# Mutating a nanobody against a Bacteroidota Rieske domain protein

The target, a Rieske domain-containing protein from Bacteroidota: MMHKKRLIILLVFTSAFFSCQKDTHPVPNVYVNIYINVTSTQYIELNNIGGWLYLTGGYNGIIVYRRSLNEFMAFDRACPHHPYNSPALDVDASGMLAECSDCGSSFLLYDGTVVQGPANLPLKAYRTIFDGIHLRIYN

The starting nanobody: QVQLVESGGGLVQAGGSLRLSCAASGSISSFKIMGWYRQAPGKQRELVAAIASNGTIVYADSVKGRFTLSRDNAKNTVYLQMNSLKPEDTAVYYCNVASKEGYWGQGTQVTVSS

Co-folded model of the target and the binder:
Amino acid sequence: MMHKKRLIILLVFTSAFFSCQKDTHPVPNVYVNIYINVTSTQYIELNNIGGWLYLTGGYNGIIVYRRSLNEFMAFDRACPHHPYNSPALDVDASGMLAECSDCGSSFLLYDGTVVQGPANLPLKAYRTIFDGIHLRIYN
Amino acid sequence: QVQLVESGGGLVQAGGSLRLSCAASGSISSFKIMGWYRQAPGKQRELVAAIASNGTIVYADSVKGRFTLSRDNAKNTVYLQMNSLKPEDTAVYYCNVASKEGYWGQGTQVTVSS
């Protein structure tokens, strides 16, 4: 009787743990549906691989980063460590990191992963579709 | 304070290989990115390859599949293995470390003849 109860408790605990991690990014969800024509001179920075720029939108603004010829990344500029009442993340002088001026967390624009804490969750990413001319950023 | 010493450059025929080394004096345990940039005459300095402290490695498209970046943490050294070299790879190659401050090496010349 005691061994069966311990086994059930372990299984329930494990399931709850995974479910909570999957469903809760600390940056609030807001509607995003942005279309840009990357051939426009307004977006000339995105013509180069490793190019980036800021867009309005999302919770605290958006960073767009051209990862490769056919791939863009789009991230919310809110710091995952303290998304409320913090400044927007800034791209560093290398063009490869997004940094929080409040807590010092740094994130790689290539994939949104944490490079330096205290943040322990990646950047909030938006979906992208690129057809060679138009980039759609959405959630 | 960190000092960076590059080595391994030289003259090589097209299709050949070179291995660049960048040895750091002092501790680099707090680095954010280490990597290689290059500058050809009359061109802007460009990223070649970099490794982030989380282990992610990034390559410029022009070198992907030909160059391999690696790190030896015990020696505070990063390596750039450059295979299938082309005349377009001719440049001064600079080691760079981004931490609290940015550090640059003196540069090592790579010349690829046709």
């Amino acid at each position: 009787m005691m061994h069966k109860k311990r086994l059930i408790i372990l299984l329930v605990f494990t399931s709850a743990f995974f479910s909570c991690q999957k469903d809760t990014h600390p940056v609030p969800n807001v509607y995003v549906n942005i279309y840009i024509n990357v051939t426009s001179t307004q977006y000339i920075e995105l013509n180069n691989i490793g190019g980036w720029l800021y867009l309005t939108g999302g919770y605290n603004g958006i960073i767009v980063y051209r990862r490769s010829l056919n791939e863009f990344m789009a991230f919310d500029r809110a710091c995952p460590h303290h998304p409320y009442n913090s400044p927007a993340l800034d791209v560093d002088a290398s063009g490869m990191l997004a940094e929080c001026s409040d807590c010092g967390s740094s994130f790689l624009l290539y994939d949104g992963t944490v490079v330096q804490g205290p943040a322990n969750l990646p950047l909030k990413a938006y979906r992208t579709i690129f057809d060679g001319i138009h980039l759609r950023i959405y959630n | 304070q960190v000092q960076l010493v590059e080595s391994g450059g030289g003259l090589v025929q097209a299709g050949g290989s070179l291995r660049l080394s960048c040895a750091a004096s002092g501790s680099i345990s707090s680095f954010k990115i280490m990597g290689w940039y290059r500058q050809a005459p009359g061109k802007q300095r460009e990223l070649v390859a970099a490794i982030a402290s989380n282990g992610t490695i990034v390559y410029a498209d022009s070198v992907k599949g030909r160059f391999t970046l690696s790190r030896d943490n015990a020696k505070n050294t990063v390596y750039l293995q450059m295979n299938s070299l082309k005349p377009e790879d001719t440049a001064v190659y600079y080691c760079n470390v981004a931490s609290k401050e940015g550090y640059w090496g003196q540069g090592t010349q790579v010349t690829v003849s046709s």

Residues are numbered sequentially along each chain, not by an antibody numbering scheme. All structures and binding effects described here were computed, and none was measured in an experiment.

The site centered on a hydrophobic patch formed by target M96, L97, L108, Y110 and V115, bordered by acidic D92, E99 and D111. The starting binder met it mainly through CDR1 and CDR2. Each mutant was built on the best design so far, called the parent, and compared with it.

## K32N, N54G and V58I

Binder K32 formed a salt bridge with target E99 and lay against L97 and V115. Binder N54 hydrogen-bonded to target T113 and the V114 backbone, while binder V58 rested on target M96 and Y110.

There was reason to expect much weaker binding from this mutant. It could not be placed reliably on the target. Removing a charge pair and a hydrogen-bonding side chain together may have cost too much.

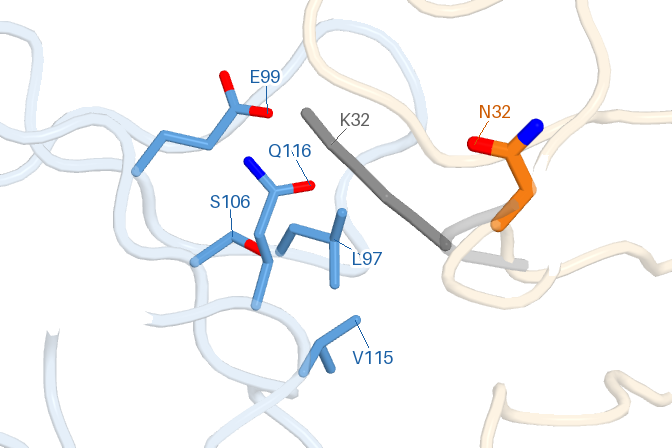
K32N near target L97, E99 and V115, with the old side chain in gray, the new one in orange and the target in blue. Throughout, dashed lines are the polar contacts of just the one model drawn; a bond that most other predictions lack is treated as absent in the text.

## K32S, S53L and V58A

Binder K32 and V58 were changed again, along with S53, which hydrogen-bonded to the backbone of target V115.

These mutations sharply reduced predicted binding, and no dependable pose emerged. Like asparagine, serine cannot offer target E99 a positive charge, though the other mutations may share the blame.

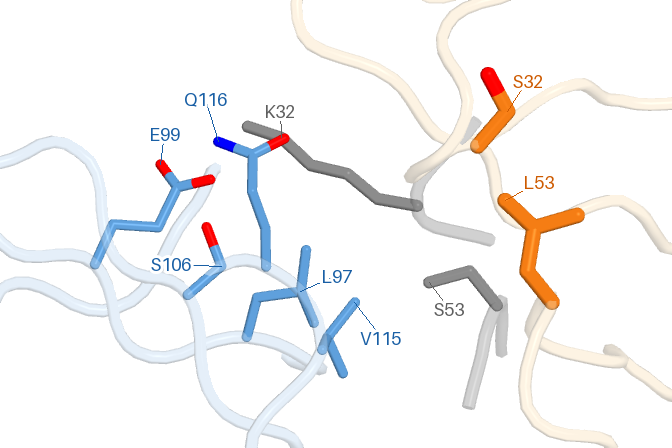
K32S and S53L laid onto the earlier pose, near target E99, V115 and Q116.

## M34A, K100E and G102S

Binder M34 in CDR1, and K100 and G102 in CDR3, had no lasting contact with the target.

The mutant was predicted to outperform the parent, and it became the new parent. Binder E100 only grazed target A93, and A34 and S102 made no consistent contact. Elsewhere, binder N54 moved its backbone hydrogen bond from target V114 to V115, and binder A98 settled against target S94. The benefit may have been indirect, perhaps through loop shape.

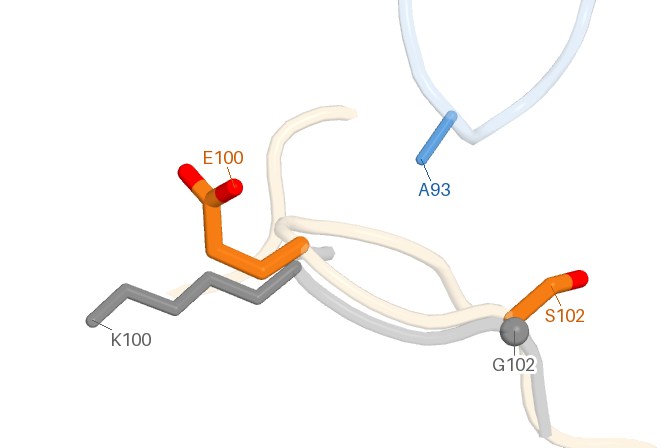
K100E and G102S near target A93, with the old binder laid onto the new pose.

## V58I

In this parent, V58 of CDR2 rested on target Y110.

Weaker binding was expected from V58I, so valine stayed. Isoleucine kept Y110 and also reached target L108. The contacts do not explain the loss, but they show that touching more of the patch need not help.

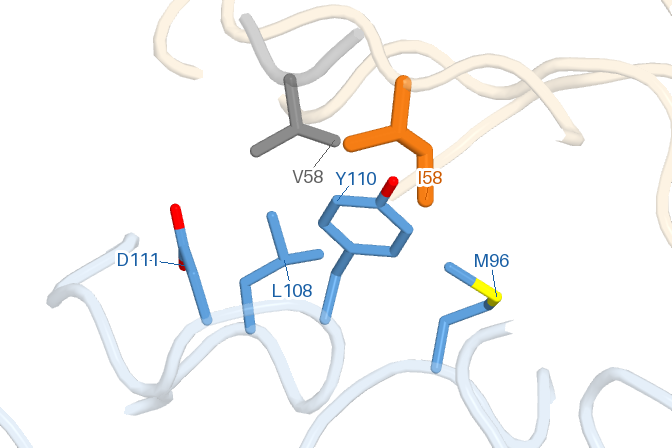
V58I among target M96, L108, Y110 and D111.

## S53K

By now, S53 in CDR2 had no stable partner on the target.

S53K boosted predicted binding and was carried forward. Lysine found no stable partner either. Binder I33 gained contact with target L97, and binder Q44 with target N48, but both had also appeared with V58I. Long-range attraction to the site's acidic residues is one possible reason for the gain.

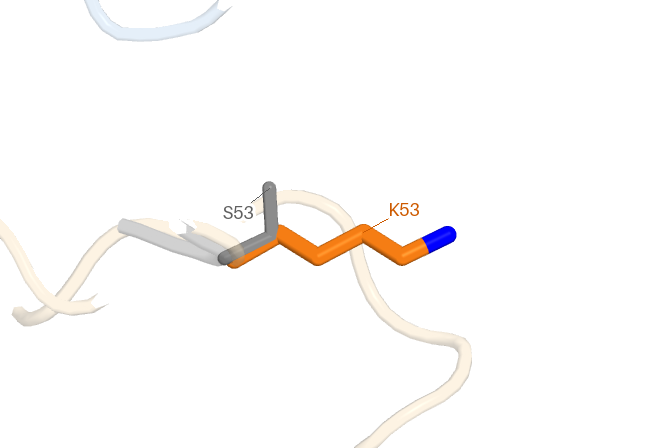
S53K, with no target residue close enough to be drawn.

## I33V, N54S and T56P

Binder I33 sat on target M96 and L97. Binder N54 and T56 both leaned on target V115, with N54 also hydrogen-bonding to its backbone.

This set fell far short of the parent in predicted binding and gave no trustworthy pose. Shorter side chains may have loosened the fit, and proline may have distorted CDR2.

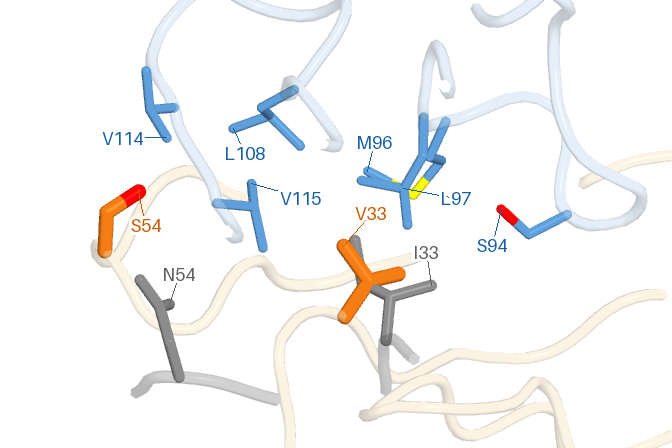
I33V and N54S near target M96, L97, V114 and V115.

## S99Y, E101I and S102Y

These three CDR3 positions of the binder only brushed target A93.

The expected result was far weaker binding. Binder Y102 hydrogen-bonded to target D92 and covered D92 through S94, while Y99 and I101 found no regular partner. The pose shifted, and framework Q44 lost its hold on target N47, N48 and I49. The bulkier loop may have gained local contacts at the expense of the overall fit.

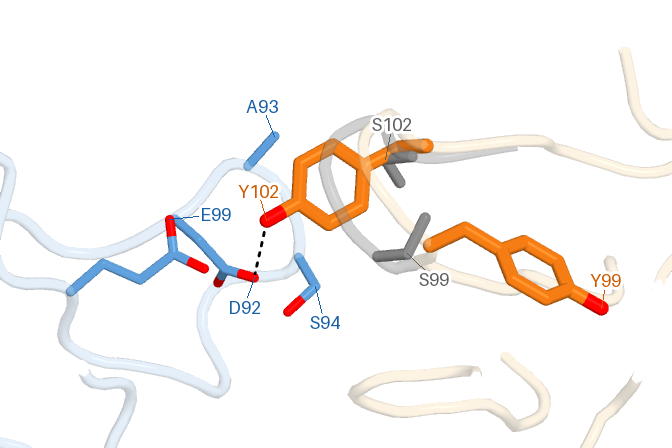
S102Y and S99Y near target D92, A93, S94 and E99, with the old binder laid onto the new pose.

## N54Q, T56S and S102N

Binder N54 and T56 flanked target V115, and binder S102 skimmed target A93.

The trio greatly reduced modelled binding, and the pose moved. Binder Q54 stayed on V115 but hydrogen-bonded to target T113 instead. Binder S56 left V115 for slight contact with target L108 and D111, and binder N102 pressed on A93. Even conservative swaps, it seems, could unsettle CDR2.

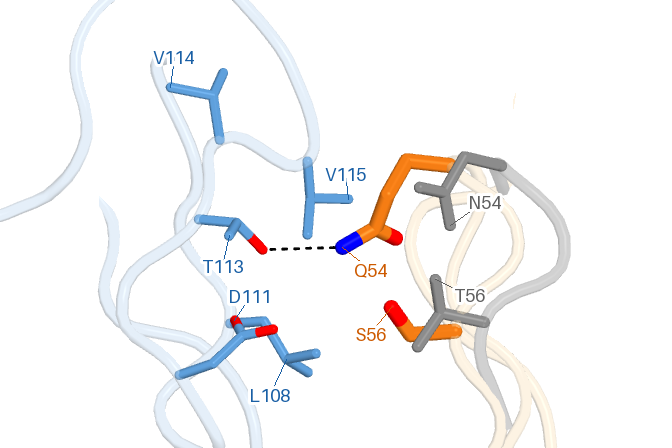
N54Q and T56S near target L108, T113 and V115, with the old binder laid onto the new pose.

## I33L

Binder I33 in CDR1 lay on target M96 and L97.

I33L was predicted to underperform the parent. Leucine kept both contacts and added target L108, and binder K32 gained a salt bridge with target D92. These gains leave the result unexplained, although isoleucine's branching near the backbone may suit the position better.

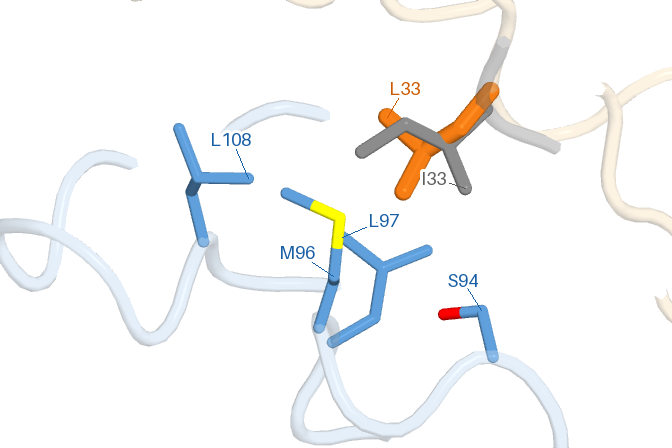
I33L beside target M96, L97 and L108.

## T56S, V58Y and E101D

Binder T56 rested on target V115 and binder V58 on target Y110, while binder E101 was just within reach of target A93.

There were grounds to expect much weaker binding, and the mutant had no well-defined pose. Tyrosine may have been too large for position 58, but T56S had also been part of an earlier steep loss.

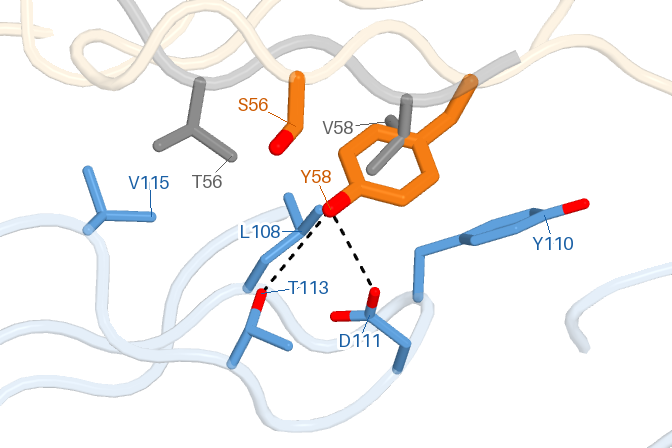
V58Y and T56S near target L108, Y110 and V115.

## A50V, T56R and E101G

Binder A50 made only glancing contact with target M96, as did binder E101 with target A93. Binder T56 lay against target V115.

Together these mutations strengthened predicted binding, and the mutant became the parent. Binder V50 reached target L108, binder R56 formed a salt bridge with target D111 and a hydrogen bond with T113, and binder G101 stayed at the margin. Binder K32 also gained a hydrogen bond to target S106. Filling space over the patch while pairing a charge at its rim is a plausible explanation, though no mutation can be credited alone.

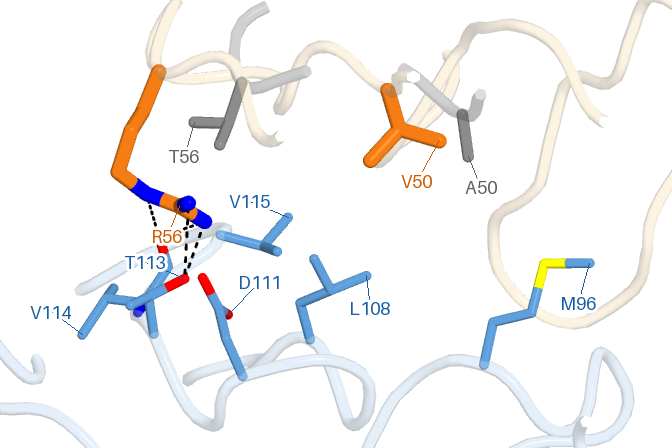
T56R and A50V near target M96, L108, D111 and T113.

## V50K, R56G and Y59R

Binder V50 covered target L108, binder R56 engaged target D111 and T113, and binder Y59 grazed target Y110.

Against the parent, this set was computed to bind far more weakly, with no convincing pose. Glycine gave up the salt bridge, and lysine probably put a charge against the hydrophobic patch.

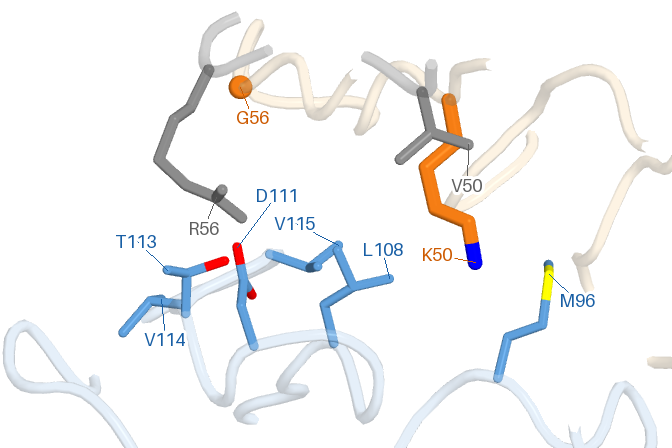
R56G and V50K near target L108, D111 and T113.

## A52V, N96S and S99Y

Binder A52 sat on target V115 and binder N96 on target M96. Binder S99 lightly touched target D92, S94, L97 and E99.

This mutant was expected to bind more weakly. Binder V52 kept V115, but S96 nearly let go of M96, and Y99 had no consistent contact. Binder K32 and I33 both lost target V115, suggesting that the larger valine crowded them out.

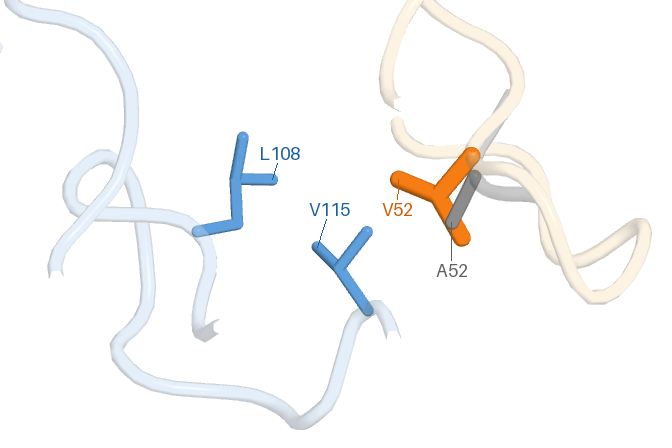
A52V beside target L108 and V115.

## I33V, Y59Q and S99T

Binder I33 now spanned target M96, L97, L108 and V115. Binder Y59 brushed target Y110, and S99 kept its light contacts around target S94.

The combination cut predicted binding sharply. Binder V33 held only V115, Q59 still brushed Y110, and T99 lost regular contact. Hydrogen bonds from binder K32 to target S106 and between the backbones of binder E100 and target A93 disappeared. Thinner coverage of the patch probably contributed.

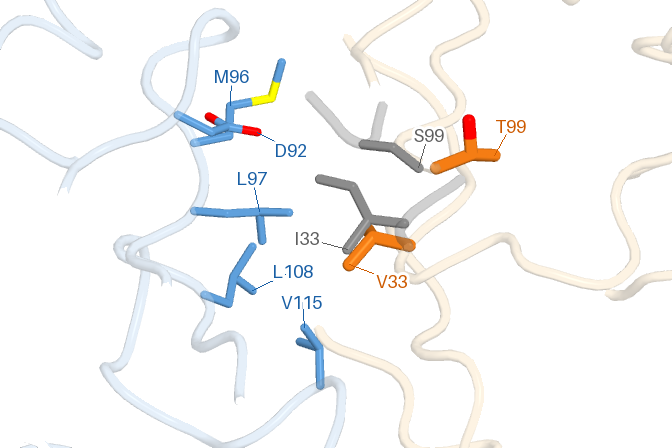
I33V and S99T near target D92, M96, L97 and V115.

## I33V

This mutation alone shortened binder I33, which bridged target M96, L97, L108 and V115.

It was predicted to underperform the parent. Valine again kept only V115, and the same hydrogen bonds vanished, so isoleucine's extra carbon appeared to matter. The drop was smaller than with Y59Q and S99T included, suggesting that one or both added a cost.

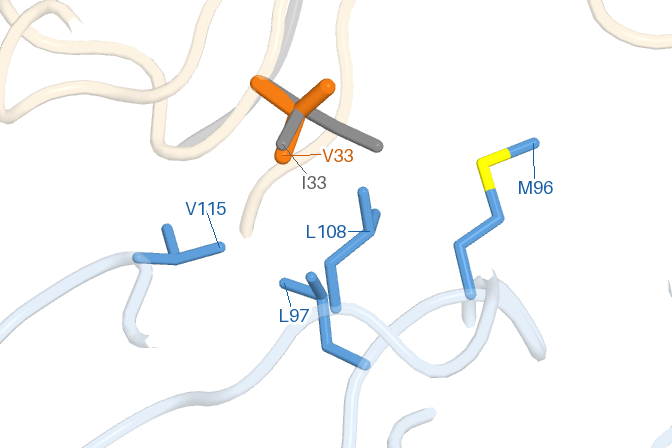
I33V among target M96, L97, L108 and V115.

## G101I

Binder G101 in CDR3 skimmed target A93 and S94.

Weaker binding was the expectation for G101I. Isoleucine made the same faint contacts, while binder N96 lost its packing on target M96. Glycine may allow a loop shape that a branched side chain resists.

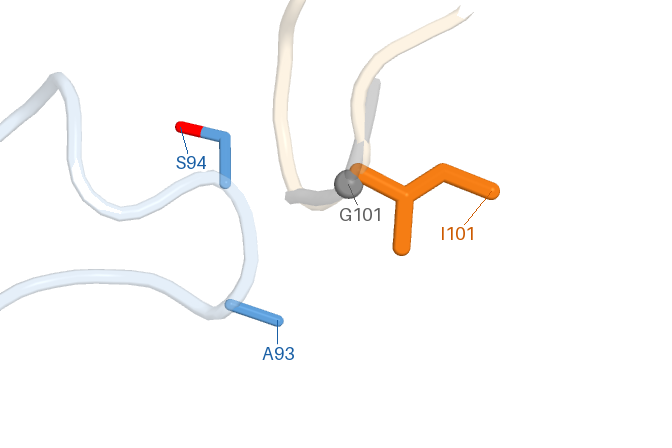
G101I near target A93 and S94.

## The resulting design

The best design carried M34A, A50V, S53K, T56R, K100E, E101G and G102S. It was predicted to bind far better than the starting nanobody, with a confidently modelled interface.

Its sequence: QVQLVESGGGLVQAGGSLRLSCAASGSISSFKIAGWYRQAPGKQRELVAVIAKNGRIVYADSVKGRFTLSRDNAKNTVYLQMNSLKPEDTAVYYCNVASEGSYWGQGTQVTVSS

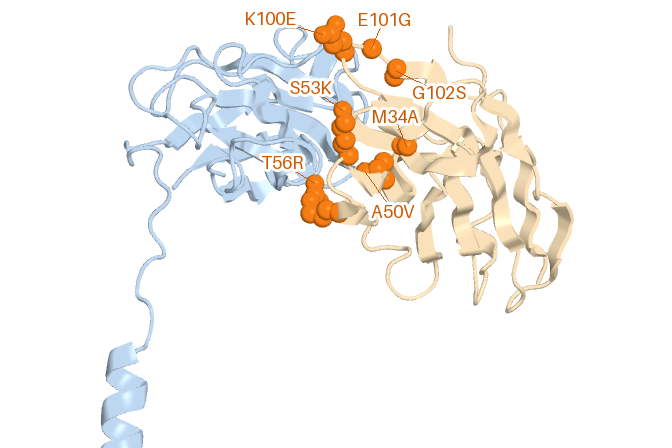
The whole final complex, with the target in pale blue, the binder in pale orange and side chains that differ from the start as orange spheres.

## What this target wants from a binder

The predictions favored closely fitted hydrophobic side chains over the target's central patch. Binder position 33 preferred isoleucine to leucine or valine, and position 58 preferred valine to isoleucine. Binder V50 and A52 covered target L108 and V115, while Y37, N96 and W104 surrounded target M96.

At the rim, the favored design paired positive charges with acids: binder K32 with target E99, and binder R56 with target D111. Lysine also helped at binder position 53, without direct contact. Binder Q44, N54 and E100 added hydrogen bonds to the target's backbone.

The predictions argued against isoleucine at binder position 101 and, less certainly because the mutations came in groups, against tyrosines in CDR3, a charge at position 50, or losing the rim's salt bridges. Extra contacts alone were a poor guide to predicted binding.